Designing a minibinder for a putative phage tail assembly chaperone

The site on this putative phage tail assembly chaperone from Escherichia coli poses a problem of mixed chemistry. Its helices and loops set hydrophobic side chains among polar ones, so a binder must cover nonpolar surface without depriving nearby groups of hydrogen-bond partners.

Target sequence: MTFIPTVKAYNDLQNDFMPDNKIAPLKNYLRRIVIKEHRDLLNQLLEKPGMPASLATAVNNEFVPEVEITVKK

Starting binder, 90 residues: SKEEAEKLAEDVAIINFLIQDLSRSIKAIRNGNVSEEVIRRLVKFYEMLAKDPSSYPPAIPKNSKEWKELMRVLAEARKVYEKIKKEQNQ

Predicted structure:
């Protein structure tokens, strides 16, 4: 499954994620960044409890270190 | 029950997400990558924790490794926030 994260999508997640609204922002983030060919597969996976947070964690671990390096420069 | 096990698995995944996200923010500040956006996010998390720290990681046992790690990361974030506020009040 392929994701193309953006700084805008990451910032939208950070601004929407709340103590009482955690799962919907994670799902929305993943839907924004998944390639269109994989949207139906993603929607099936997101029905599994813990999948939205687990996928977002894996994507952000790969994406966010690159953003930190760029900002430091 | 199945519903309870699914809720716990979801809450654990959310807490692990928070631990990683806060840890990145702390590392960015310590490496000199301090932006207004990073500071604002830390203040927001500190304010939410101060209001109701026991409700923020819902349904996870307070004696779990995940809860203890989250509390450790939040304590570090609070120290960073207080340092930033002290420097701004100079």
């Amino acid at each position: 499954m392929t994701f193309i994260p953006t700084v805008k999508a990451y910032n939208d997640l950070q601004n929407d994620f709340m103590p009482d609204n955690k799962i919907a922002p994670l799902k929305n983030y993943l839907r924004r960044i998944v390639i269109k060919e994989h949207r139906d597969l993603l929607n099936q996976l997101l029905e599994k409890p813990g999948m939205p947070a687990s996928l977002a964690t894996a994507v952000n671990n790969e994406f966010v270190p690159e953003v930190e390096i760029t900002v430091k420069k | 029950s199945k519903e309870e096990a699914e809720k716990l698995a979801e809450d654990v995944a959310i807490i692990n997400f928070l631990i990683q996200d806060l840890s990145r923010s702390i590392k960015a500040i310590r490496n000199g990558n301090v932006s207004e956006e990073v500071i604002r996010r830390l203040v927001k998390f500190y304010e939410m924790l101060a209001k109701d720290p026991s409700s923020y990681p819902p349904a996870i046992p307070k004696n779990s490794k995940e809860w203890k790690e989250l509390m450790r990361v939040l304590a570090e974030a609070r120290k960073v926030y207080e340092k930033i506020k002290k420097e701004q009040n100079q």

All structures and binding effects here are computed, not measured, and may be mistaken. Each candidate carries one mutation in the binder and is compared with the parent sequence, the best design up to that point.

1. F17S replaces a phenylalanine in binder helix 1 that lies against target L13, F17, L26, A56 and T57. The variant is predicted to lose much of its affinity. No reliable bound arrangement emerges, probably because a small, polar serine cannot fill this largely hydrophobic pocket.

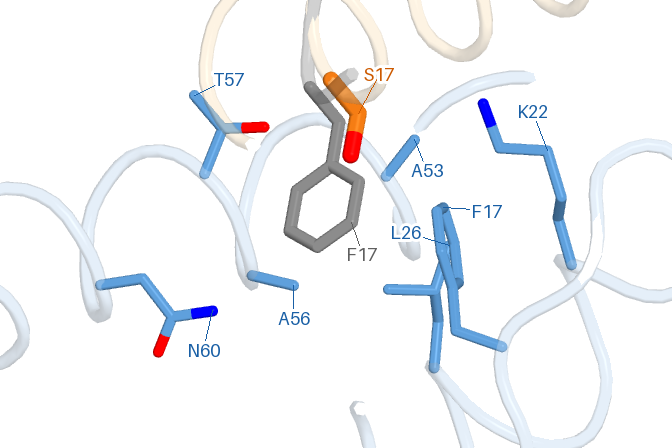
F17S with target F17, L26, A56 and T57, showing the old side chain in gray, the new one in orange and target residues in blue. Dashes in these pictures mark polar contacts in a single prediction; some don't hold up in repeat predictions, and the text doesn't count them.

2. D21Q changes a helix 1 aspartate that hydrogen-bonds to target Y10 and Q14. In silico, affinity improves, and this candidate becomes the parent. Glutamine keeps both partners, while binder Q20, R24 and K44 gain hydrogen bonds to the target backbone. A neutral amide may be cheaper to bury than a carboxylate.

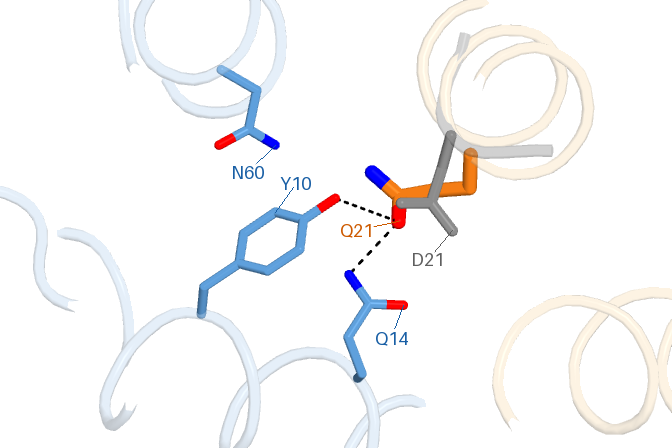
D21Q with target Y10, Q14 and N60.

3. R24F replaces a helix 1 arginine that touches target N60 and hydrogen-bonds to its backbone. Following this mutation, the binder is expected to bind more tightly, so it is carried forward. The ring meets target N60, V64, P65 and I69, and binder R41 gains a salt bridge to target E68. Covering nonpolar surface apparently outweighs the lost hydrogen bond.

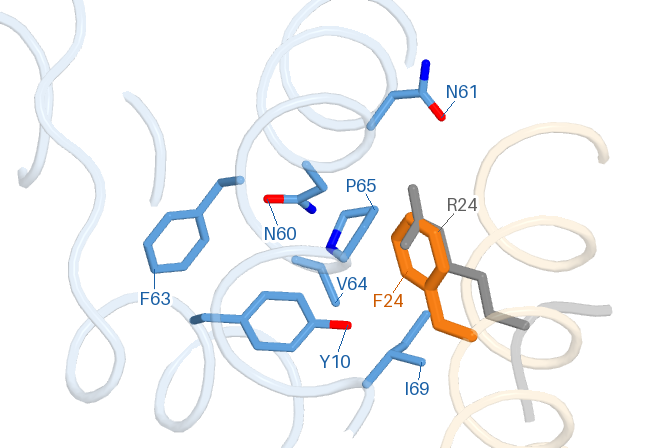
R24F with target N60, V64, P65 and I69.

4. M48F alters a helix 2 methionine resting on target F17 and P19. With it, the modelled binder may well bind just as before, and the parent stands. The ring also reaches target M18, but methionine perhaps covers this loop adequately already.

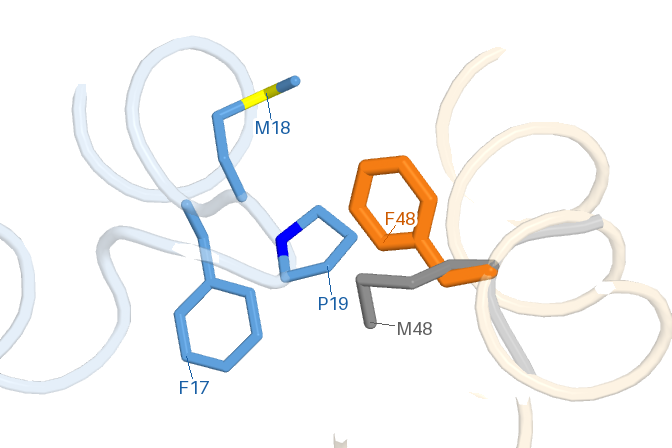
M48F with target F17, M18 and P19.

5. R40I removes a helix 2 arginine that hydrogen-bonds to target N15. The variant keeps its predicted affinity and is not adopted. Isoleucine makes no lasting target contact, which suggests that the original bond contributes little.

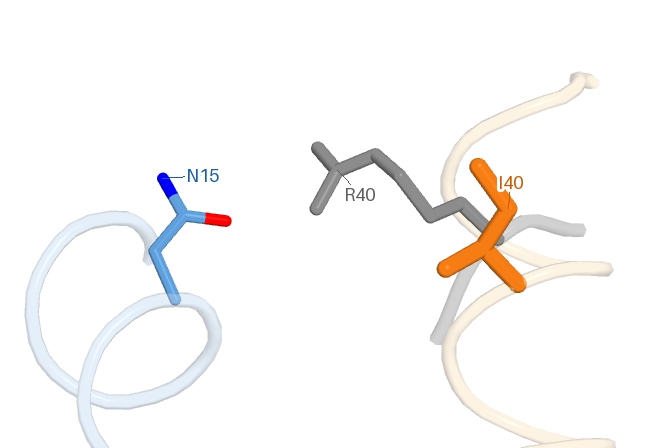
R40I with target N15.

6. Q21R replaces the glutamine that touches target Y10 and hydrogen-bonds to Y10 and Q14. Computed affinity declines relative to the parent, which is retained. Arginine engages Q14 but abandons Y10, and the salt bridge from binder R41 to target E68 disappears. The longer, charged side chain probably fits this polar cluster poorly.

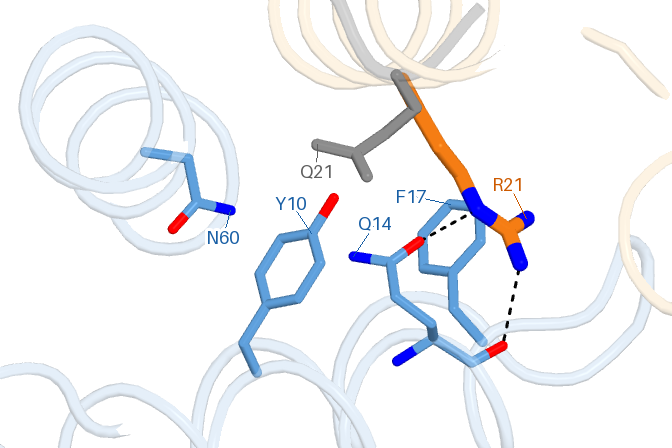
Q21R with target Y10 and Q14.

7. E37M changes a helix 2 glutamate that only grazes target N11. Following this mutation, the binder is predicted to bind far more tightly, and it becomes the parent. Methionine settles against target Y10, to which binder R41 now hydrogen-bonds. A flexible, nonpolar chain likely suits the aromatic ring better than a charge does.

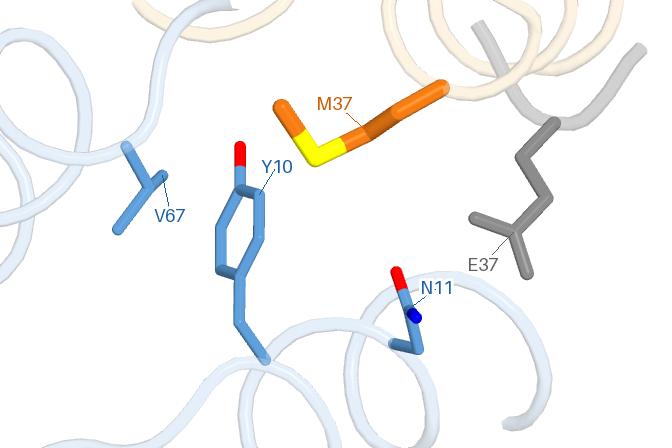
E37M with target Y10, N11 and V67.

8. A28M enlarges a helix 1 alanine in faint contact with target E68. With it, the binder is expected to bind far less avidly, so the parent stands. Methionine merely brushes target V64 and E66. Crowding is possible, though the contacts do not explain so large a loss.

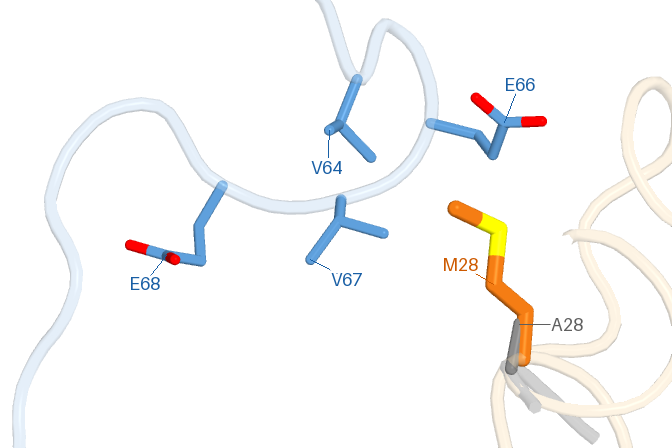
A28M with target V64, E66 and E68.

9. A13V adds bulk to a helix 1 alanine nestled against target G50 and A53. The variant loses a great deal of predicted affinity and is discarded. The model finds no dependable complex. These small target residues permit a close approach, which branched valine probably obstructs.

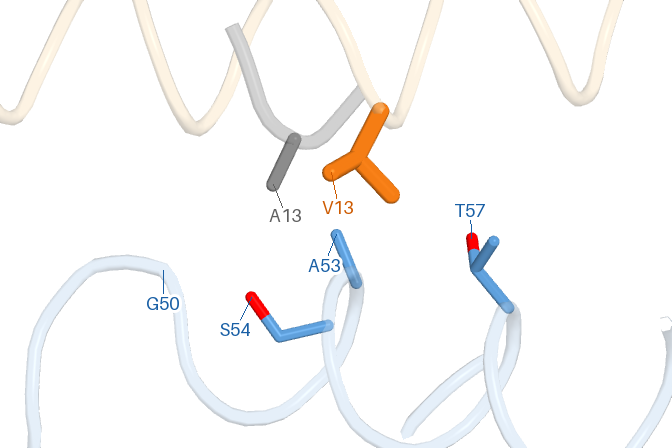
A13V with target G50 and A53.

10. F17W replaces the phenylalanine now contacting target L13, F17 and L26. In silico, affinity is on par with the parent, which stays. Tryptophan keeps these contacts and reaches target A56 and T57, but binder M37 and R41 lose their hold on target Y10. The gains and losses may cancel.

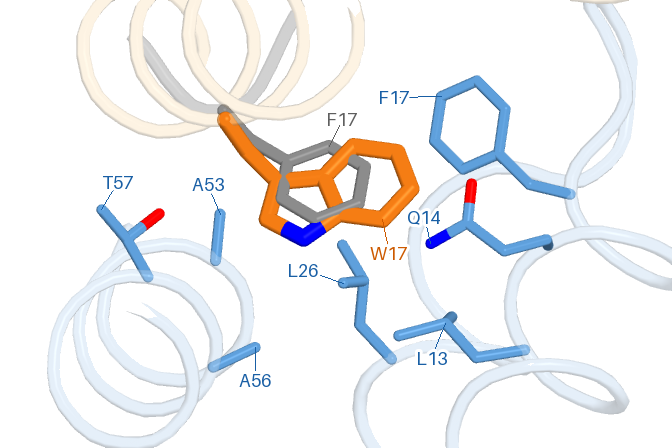
F17W with target L13, F17, L26, A56 and T57.

11. F24V shrinks the side chain lying on target N60 and V64. Following this mutation, the binder is expected to bind less tightly, and phenylalanine is kept. Valine has no persistent target contact, suggesting that this position needs reach as well as hydrophobicity.

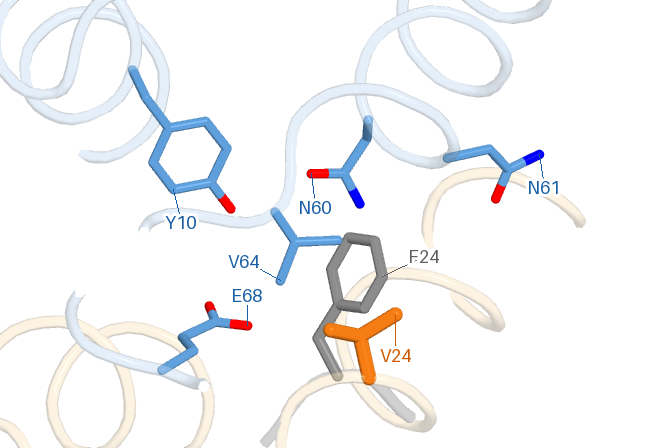
F24V with target N60 and V64.

12. F45Y adds a hydroxyl to a helix 2 ring that touches target F17. With it, the modelled binder may well bind as avidly as before, and the parent is unchanged. Tyrosine retains that contact and hydrogen-bonds to target Q14, but binder K44 loses its bond to the backbone of target N15, perhaps offsetting the gain.

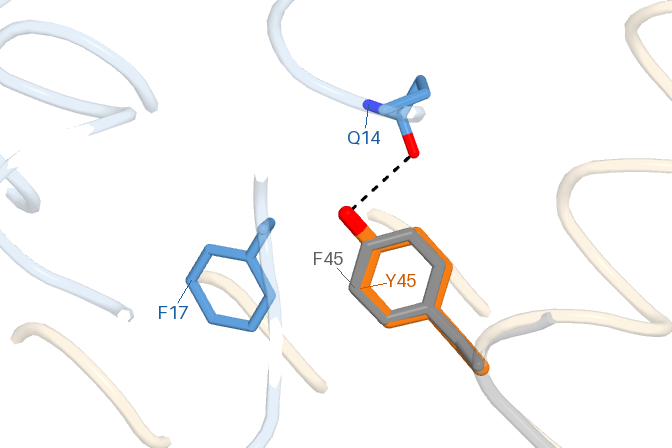
F45Y with target Q14 and F17.

13. E6Q neutralizes a helix 1 glutamate beside target P49. The variant is predicted to lose affinity and is set aside. Glutamine still touches P49, so the local contacts offer no explanation. Farther away, binder M37 loses contact with target Y10.

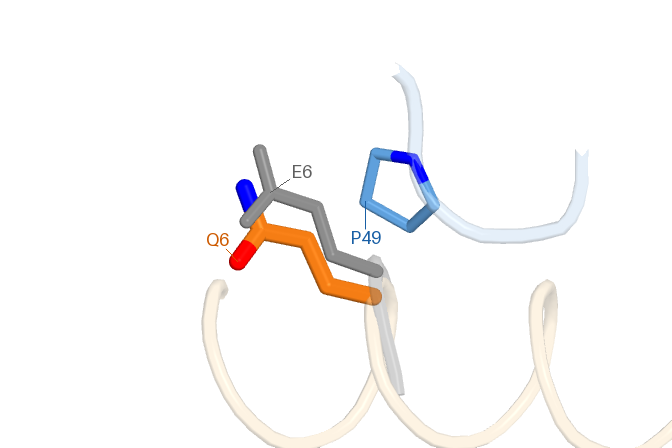
E6Q with target P49.

14. F17Y adds a hydroxyl to the ring seated among target L13, F17 and L26. Computed affinity falls below that of the parent, which remains. Tyrosine touches the same residues but gains no hydrogen bond to the target. Since the larger tryptophan is tolerated, burial of an unpaired hydroxyl is a likelier cause than size.

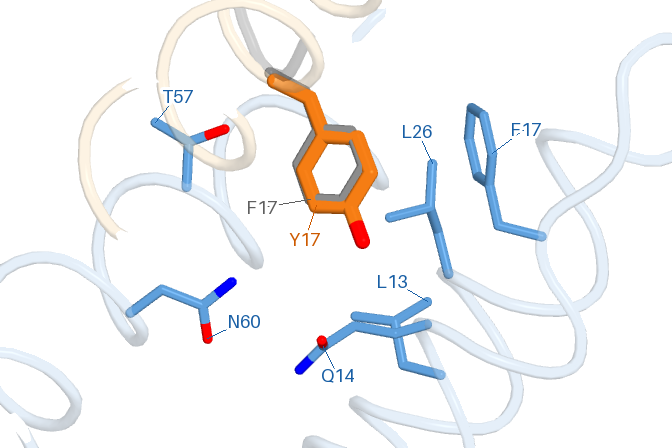
F17Y with target L13, F17 and L26.

15. I14T replaces a helix 1 isoleucine lying against target K22 and I23. Following this mutation, the binder is predicted to bind less tightly, so isoleucine stays. Threonine only skims target K22, I23 and A53. It is probably too short and polar to cover the isoleucine and the lysine's hydrocarbon stem.

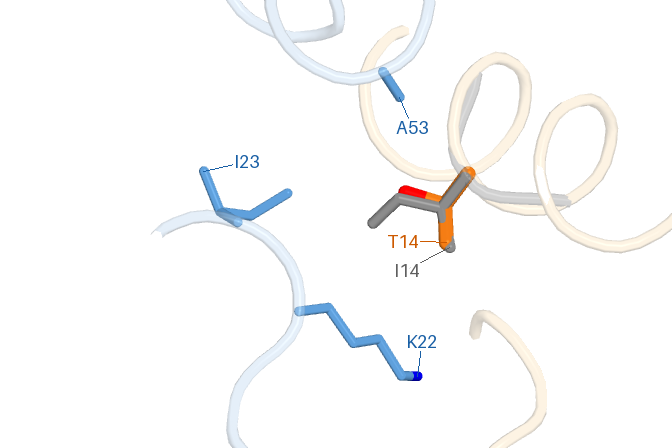
I14T with target K22, I23 and A53.

16. A28V puts a branched side chain in place of the alanine just touching target E68. With it, the binder is expected to bind far less avidly, and the parent stands. Valine makes only glancing contact with target V67. As with methionine, the contacts leave the loss unexplained, but together the results suggest little room for bulk.

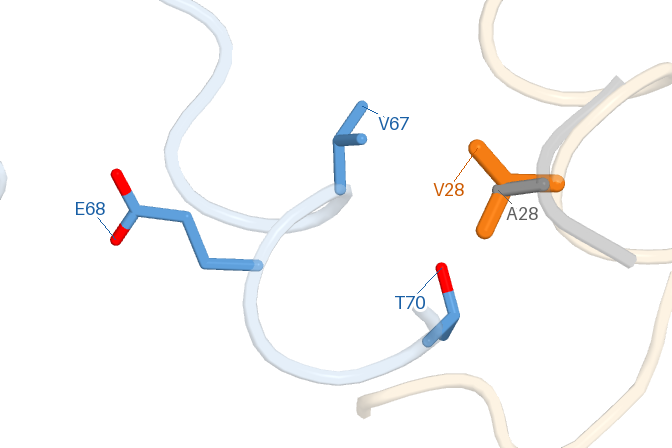
A28V with target V67 and E68.

The best design is candidate 7, which combines D21Q, R24F and E37M. It is predicted to bind far better than the starting binder, and its interface is modelled with confidence.

Final sequence: SKEEAEKLAEDVAIINFLIQQLSFSIKAIRNGNVSEMVIRRLVKFYEMLAKDPSSYPPAIPKNSKEWKELMRVLAEARKVYEKIKKEQNQ

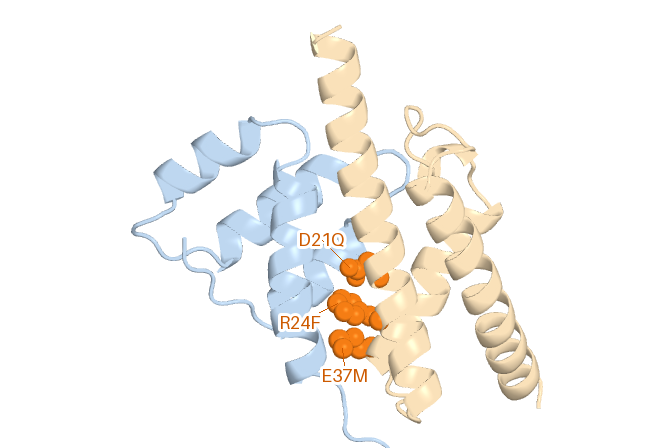
The whole final complex, with the target in pale blue, the binder in pale orange and side chains that differ from the start as orange spheres.

The predictions favor a binder that covers this target's hydrophobic patches with well-sized side chains. Binder position 17 needs phenylalanine or tryptophan against target L13, F17 and L26. Position 24 favors phenylalanine over target N60 and V64, position 14 isoleucine against target K22 and I23, and position 37 methionine on target Y10. Among polar residues, glutamine is preferred at 21, hydrogen-bonding to target Y10, and glutamate at 6. Positions 40, 45 and 48 tolerate the substitutions tried, without predicted benefit.

The changes to avoid, by these predictions, are serine or tyrosine at 17, shorter side chains at 14 and 24, arginine at 21, and added bulk at 13 and 28, where alanine is strongly favored.